The starting design was an antibody Fv whose heavy and light chains sat across a helix and its flanking loops on a cyanobacterial DUF190 domain-containing protein. Every structure and binding effect described here came from computation, not experiment.

Target sequence: MKVWKQLSIYTSEGSRLGTRALHTAMIATALEQGLYSAIAVKSMEGFGPQMAIPTANHMALDSDLPIEVRIIDEPERINEFLASQRDTLGTCVVVLRDIEIFWAPQS

Starting design: VH: EVQLVESGGGLVQPGGSLRLSCAASGFTLNKYEMNWVRQAPGKGLEWVSYIQARRDITYYADSVKGRFTISRDNAKNSLYLQMNSLRAEDTAVYYCARLPIVMLSPEDSPHWGQGTLVTVSS VL: DIQLTQSPSSLSASVGDRVTITCQASQDVDGWLNWYQQKPGKAPKLLIYDAISLETGVPSRFSGSGSGTDFTFTISSLQPEDIATYYCQQFSLLPRTTFGGGTKVEIK

Here is the predicted structure of the unmutated complex.
Amino acid sequence: MKVWKQLSIYTSEGSRLGTRALHTAMIATALEQGLYSAIAVKSMEGFGPQMAIPTANHMALDSDLPIEVRIIDEPERINEFLASQRDTLGTCVVVLRDIEIFWAPQS
Amino acid sequence: EVQLVESGGGLVQPGGSLRLSCAASGFTLNKYEMNWVRQAPGKGLEWVSYIQARRDITYYADSVKGRFTISRDNAKNSLYLQMNSLRAEDTAVYYCARLPIVMLSPEDSPHWGQGTLVTVSS
Amino acid sequence: DIQLTQSPSSLSASVGDRVTITCQASQDVDGWLNWYQQKPGKAPKLLIYDAISLETGVPSRFSGSGSGTDFTFTISSLQPEDIATYYCQQFSLLPRTTFGGGTKVEIK
Repeated sequence: MKVWKQLSIYTSEGSRLGTRALHTAMIATALEQGLYSAIAVKSMEGFGPQMAIPTANHMALDSDLPIEVRIIDEPERINEFLASQRDTLGTCVVVLRDIEIFWAPQS
Repeated sequence: EVQLVESGGGLVQPGGSLRLSCAASGFTLNKYEMNWVRQAPGKGLEWVSYIQARRDITYYADSVKGRFTISRDNAKNSLYLQMNSLRAEDTAVYYCARLPIVMLSPEDSPHWGQGTLVTVSS
Repeated sequence: DIQLTQSPSSLSASVGDRVTITCQASQDVDGWLNWYQQKPGKAPKLLIYDAISLETGVPSRFSGSGSGTDFTFTISSLQPEDIATYYCQQFSLLPRTTFGGGTKVEIK
């Protein structure tokens, strides 16, 4: 059984890296480094350390919904990515978990 | 210091083949996505091909798809462009380039070679 | 593919003039747009990245603005050494990149 890591980066819709959305920049960086998979998952509702409850309600135009960026790869590759992104991720909650890979197609 | 040096350009007849090489120094080529970009005489820049970091995922401009093949040799730290079925419109200076999408530090700056001229003429 | 339309294709201006070049993308590219300068016989040189950010060592007379589909490159006071062709370049999350047609800048 292969044990990989899932990296979860908790950010928000309004978080920026320069002129770009932070979550999009993280996915682009993962692609550039050849990581196995990276996705952004947008929440319907939630809160983080700022203790606010943003919502997907259309009438709340200043809502800043939480976004989870999920990246999976072998442990060494995930650790290398984290080391390279330490400064960028300094404002984010970052979670690691071990995952068991059942099938991982090679591209 | 990062350097990219193209070679292999020259005069070739239509329908012929040519292989371009790009020797990289100052960095491990396999760790970066790499591109070929060309420029016809007196014309603008045209992206040609891409190869992903660490993986053999490749993409090509429609104008060269099926005729050109990008590859790398990690032991030689070199990038290649195999060009087959060449046409007059393939005449250009060909650049090897490391073109980062996300620029987080000075080391993420684009790097271009000097270019190598390919002339397709009878 | 994303098409980039630069305007004008060429221009002439006097030293000290303000020069403005536009780049329009066929699709929303957010802030994923760079500006390059190319002098004859040389490889392109990056001036502006992420639409607005000045590359290290680039004079402050160069600037960029815009997001989405409409981008502007400005030389606040044209200098003789700024004679060159200028290109916009886009990235999307796709691994492909494209360049604008270029704008040739000359001194009157």

Binder residues carry the prefix H: or L: and are numbered sequentially along each chain; target residues have no prefix. The light chain covered the loop from R16 to R20 and the helix face at T24, A25 and A28. CDR-H3 lay against L17, A28 and E32, while CDR-H2 met the helix's far end, from L31 to G34, and reached Y36 and E80. This design served as the current lead until a variant outranked it.

The first variant combined R to T at position H:55, V to A at H:102 and L to M at H:104. H:R55 had contacted G34 and Y36 and formed a salt bridge with D73, H:V102 had touched A28 and E32, and H:L104 had rested on L17. Predicted affinity decreased. No reliable pose emerged, so the loss could not be traced to any one edit.

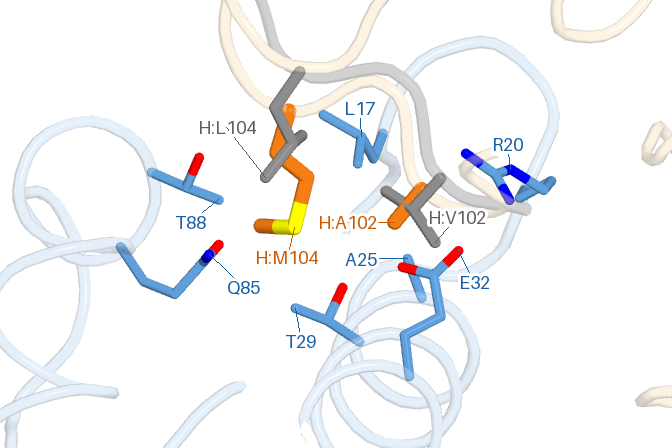
The H:104 L to M and H:102 V to A edits near target L17, A25 and E32, with old side chains gray, new ones orange and target residues blue. Each close-up shows one of several predicted models, with close polar atoms joined by dashes; a bond that most other predictions lack is treated as absent in the text.

D to E at position L:30 lengthened a side chain that formed a salt bridge with R16. The ranking was essentially unchanged. The glutamate only grazed R20 and T24, suggesting that the lost bridge had contributed little.

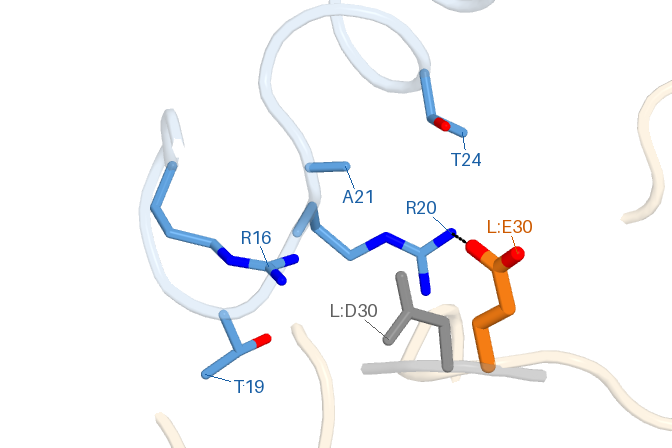
The L:30 D to E edit near target R16, R20 and T24.

Q to N at position H:52 shortened an amide that hydrogen-bonded to the L31 backbone. This variant came out ahead in the prediction and became the current lead. Asparagine kept the bond, and H:A53 gained a backbone-to-backbone hydrogen bond with E32, while H:V102 lost its own bond to E32 and settled against A25. The shorter side chain probably let CDR-H2 approach the helix more closely.

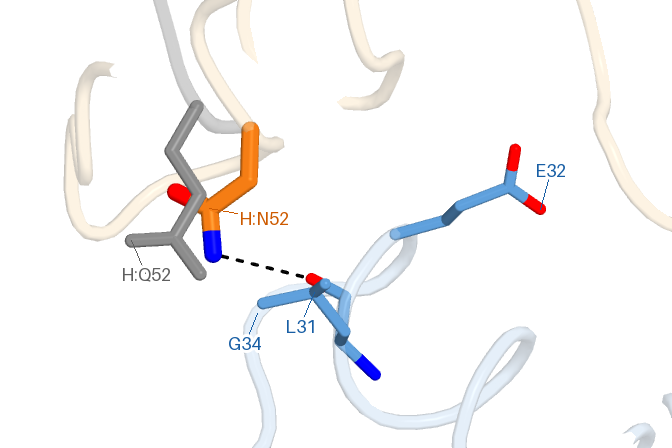
The H:52 Q to N edit beside target L31, E32 and G34.

Next came A to S at position H:53, R to F at H:55 and P to I at L:95. The old residues had touched E32 and Q33; G34, Y36 and D73; and L31, respectively. The combination ranked lower. Serine bonded to the E32 backbone, phenylalanine kept only Y36, and isoleucine stayed on L31. H:R54 took over the contacts with G34 and D73, but H:N52 lost its bond to L31. That rearrangement may have been the cost, though no edit was isolated.

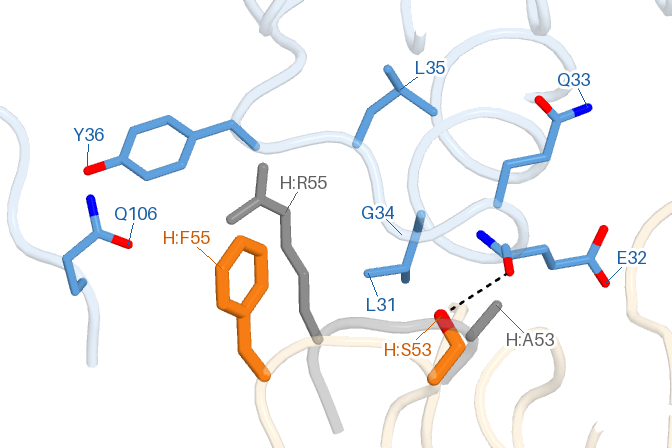
The H:55 R to F and H:53 A to S edits near target E32, G34 and Y36.

Another variant joined A to S at position H:53 with L to Y at H:104 and G to P at L:31. The alanine had contacted E32 and Q33, the leucine L17, and the glycine's backbone had hydrogen-bonded to T19. Predicted affinity fell sharply. With no dependable pose, the cause remained open.

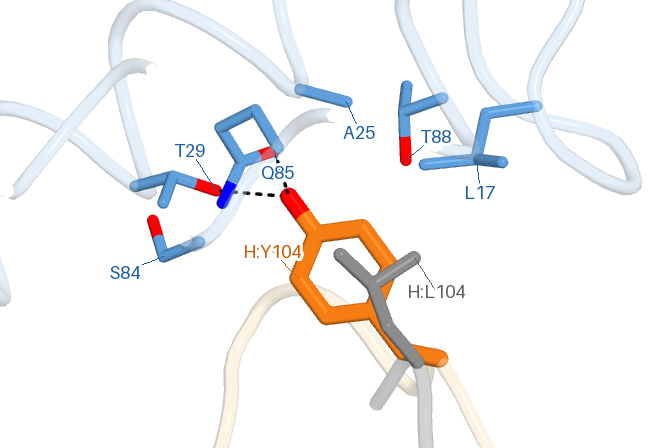
The H:104 L to Y edit near target L17, T29 and Q85.

G to E at position L:31 put a charged side chain on the glycine that bonded to T19. The variant came out far behind in the prediction and could not be placed with confidence. Glycine may have provided room, or a backbone shape, that neither glutamate nor the earlier proline could match.

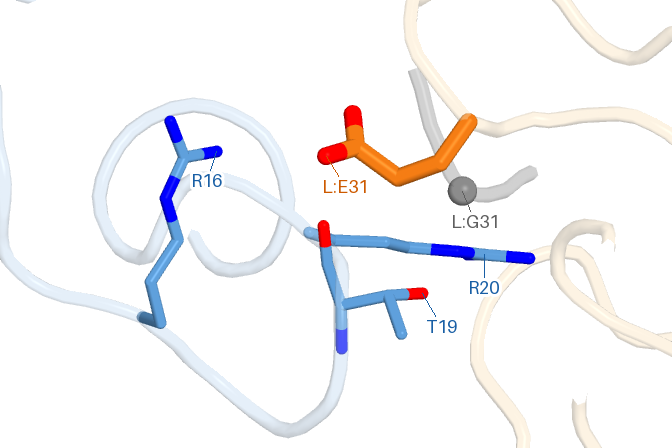
The L:31 G to E edit near target R16, T19 and R20.

D to N at position H:108 removed a charge from a residue with no consistent target contact. Predicted affinity held level. Asparagine also stayed clear of the target, which likely explained the indifference.

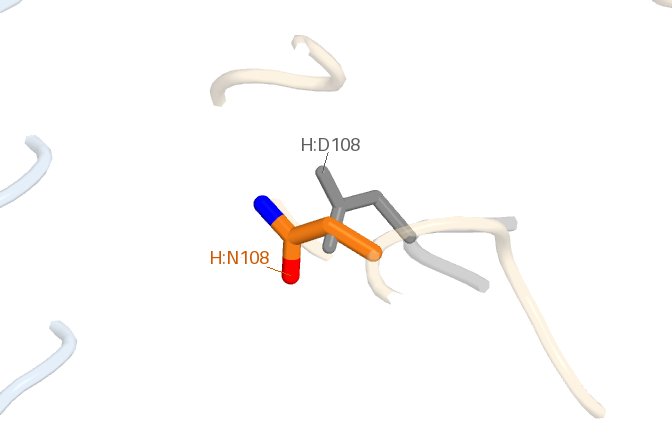
The H:108 D to N edit, with no target residue close enough to draw.

Y to W at position H:59 enlarged an aromatic residue that had no stable hold on the target. Predicted affinity increased, and the edit was carried forward. Tryptophan packed against L31, its larger ring apparently covering hydrophobic surface that tyrosine could not reach.

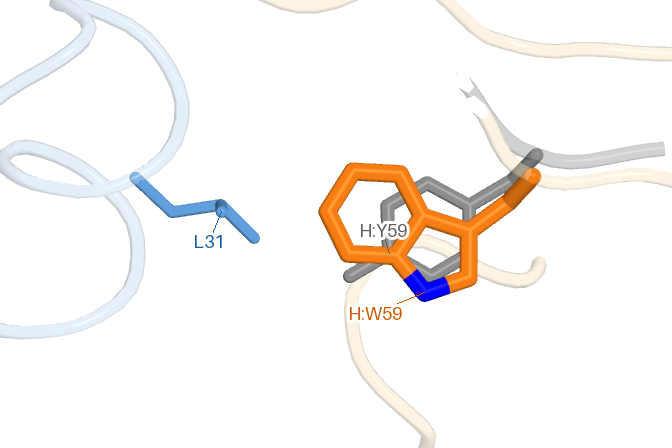
The H:59 Y to W edit beside target L31.

V to L at position H:102 extended a side chain resting on A25. It ranked lower than the current lead. Leucine kept A25 and added R20, so the contacts did not explain the decline.

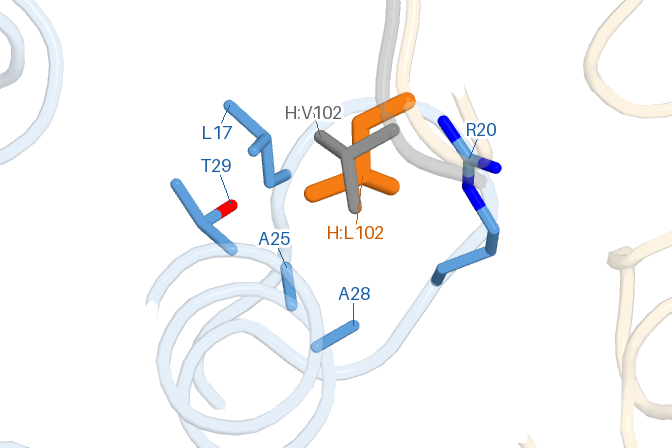
The H:102 V to L edit near target R20, A25 and T29.

L to G at position H:104 removed the side chain lying against L17. The variant came out behind in the prediction. Glycine made no lasting contact, and the cost plausibly lay in uncovering L17 or loosening CDR-H3.

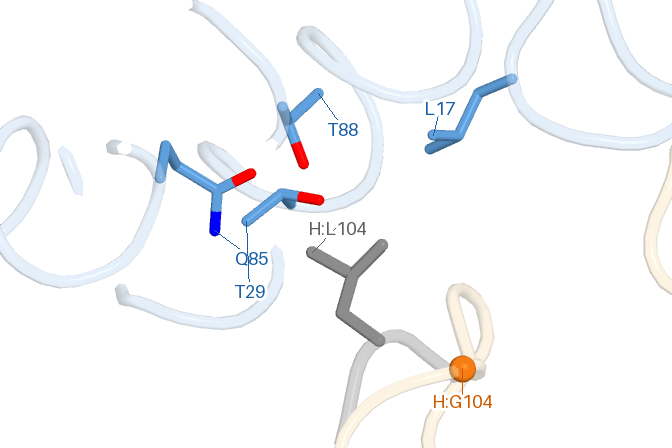
The H:104 L to G edit near target L17 and T29.

W to L at position L:32 replaced a ring that spanned R20, T24, A25 and A28. Predicted affinity decreased steeply. Leucine reached only R20, while L:D30 lost its links to R16 and A21 and L:G31 its bond to T19. The broad ring seemed both to cover the helix and to hold CDR-L1 in place.

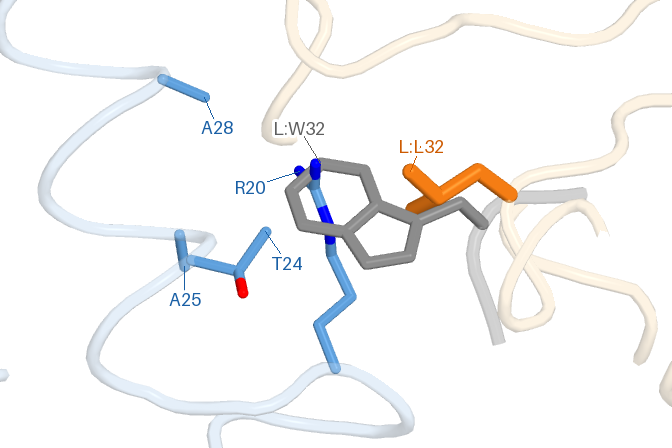
The L:32 W to L edit against target R20, T24, A25 and A28.

I to P at position H:101 altered a residue that packed against E32 and hydrogen-bonded through its backbone to R20 and E32. The result ranked lower. Proline kept the packing and the R20 bond but lost the bond to E32, most likely because it has no backbone NH to donate.

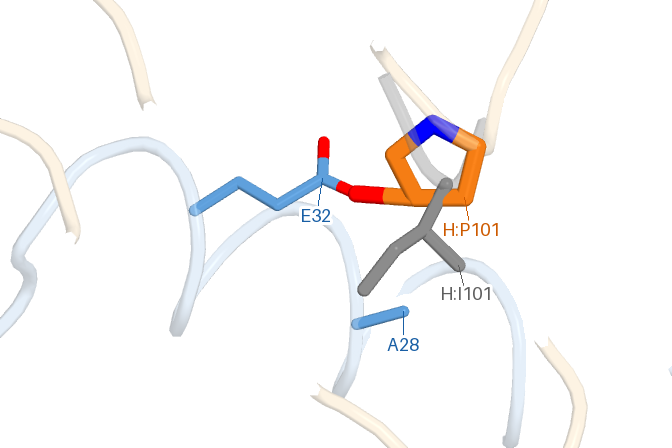
The H:101 I to P edit beside target A28 and E32.

I to T at position H:101 was then tried with L to F at H:104 and D to L at L:50. The isoleucine had engaged R20 and E32, the leucine L17, and the aspartate had bonded to T19 and formed a salt bridge with R20. This set fell far behind in the prediction and gave no trustworthy pose. Losing the charge partner of R20 was a plausible cause, but it was not tested alone.

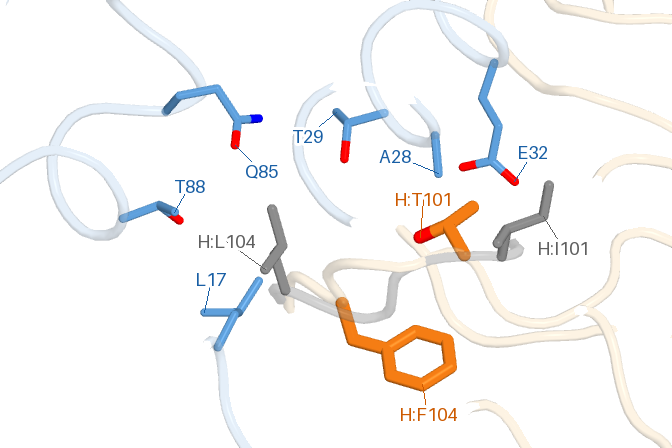
The H:101 I to T and H:104 L to F edits near target L17, A28 and E32, with the variant laid onto the earlier design's pose.

W to Q at position L:32 put a polar side chain in place of the ring covering R20, T24, A25 and A28. It ranked much lower. Glutamine hydrogen-bonded to R20 and lay against it, but left the helix, and L:D50 stopped packing against R20. As with leucine, the missing ring surface was the likely problem.

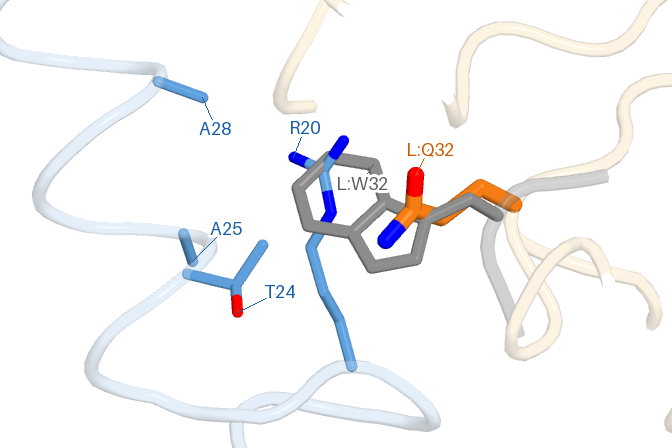
The L:32 W to Q edit against target R20, T24, A25 and A28.

A further variant combined Y to L at position H:50, V to L at H:102 and M to I at H:103. The tyrosine had brushed E32, the valine had rested on A25, and the methionine had skimmed R20. Predicted affinity increased, and all three edits entered the current lead. H:L102 now packed against L17 and T29, H:L104 left L17, and neither H:L50 nor H:I103 held a consistent contact. Since the H:102 edit had ranked lower alone, its companions may have let the loop seat it differently.

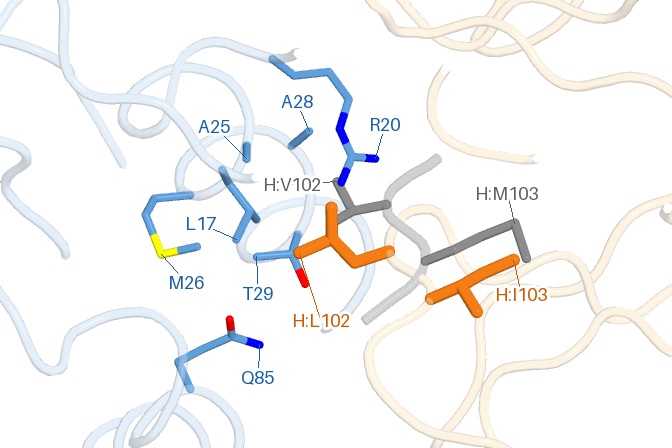
The H:102 V to L and H:103 M to I edits near target L17, R20 and T29.

A to H at position H:53 enlarged a residue that touched Q33 and shared a backbone hydrogen bond with E32. The variant came out well behind in the prediction. Histidine kept Q33 but lost the bond. H:R54 gained contact with G34, while H:N52 came off E32 and H:L102 off T29. The ring was probably too bulky for so close an approach.

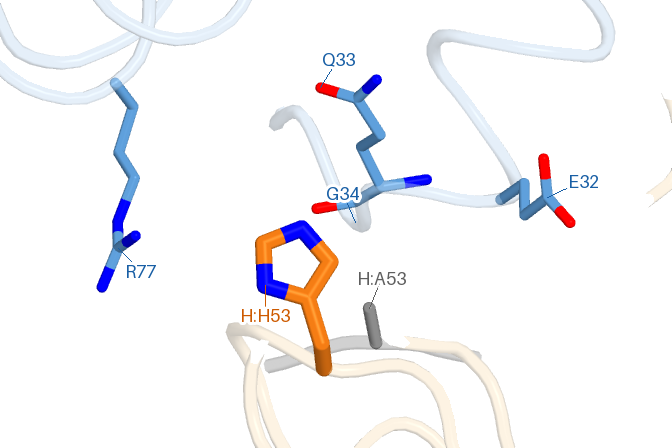
The H:53 A to H edit near target E32, Q33 and G34.

P to I at position H:100 changed a residue that only grazed E32. The ranking barely moved, and the edit was not kept. Isoleucine remained just as peripheral, and new packing of H:L102 on A25 and L:L93 on I27 and A28 brought no evident benefit.

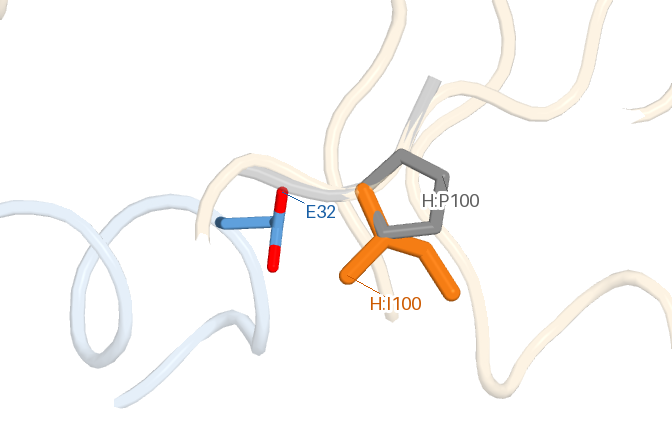
The H:100 P to I edit beside target E32.

The best design overall carried H:L50, H:N52, H:W59, H:L102 and H:I103. It ranked far higher than the start, and its interface was predicted with moderate confidence.

Final design: VH: EVQLVESGGGLVQPGGSLRLSCAASGFTLNKYEMNWVRQAPGKGLEWVSLINARRDITWYADSVKGRFTISRDNAKNSLYLQMNSLRAEDTAVYYCARLPILILSPEDSPHWGQGTLVTVSS VL: DIQLTQSPSSLSASVGDRVTITCQASQDVDGWLNWYQQKPGKAPKLLIYDAISLETGVPSRFSGSGSGTDFTFTISSLQPEDIATYYCQQFSLLPRTTFGGGTKVEIK

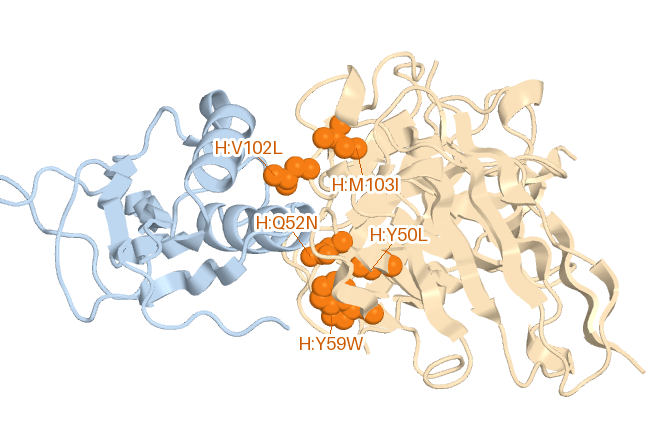
The whole final complex, with the target pale blue, the binder pale orange and side chains that differ from the start as orange spheres.

Against this target, the predictions favored hydrophobic cover along the helix and close hydrogen bonding at its end. That meant tryptophan at L:32 over R20, T24 and A25, tryptophan at H:59 on L31, and aliphatic CDR-H3 side chains against L17, T29 and E32, with leucine at H:102 favored only alongside the H:50 and H:103 edits. The backbone of L31 and E32 suited a short amide at H:52 and a small residue at H:53. The pairings of L:D50 with R20 and H:R54 with E80 persisted, though neither was tested in isolation.

The predictions disfavored replacing the L:32 ring, replacing glycine at L:31, adding bulk at H:53, putting proline at H:101 and stripping the side chain from H:104. The edits tried at L:30, H:100 and H:108 made little computed difference.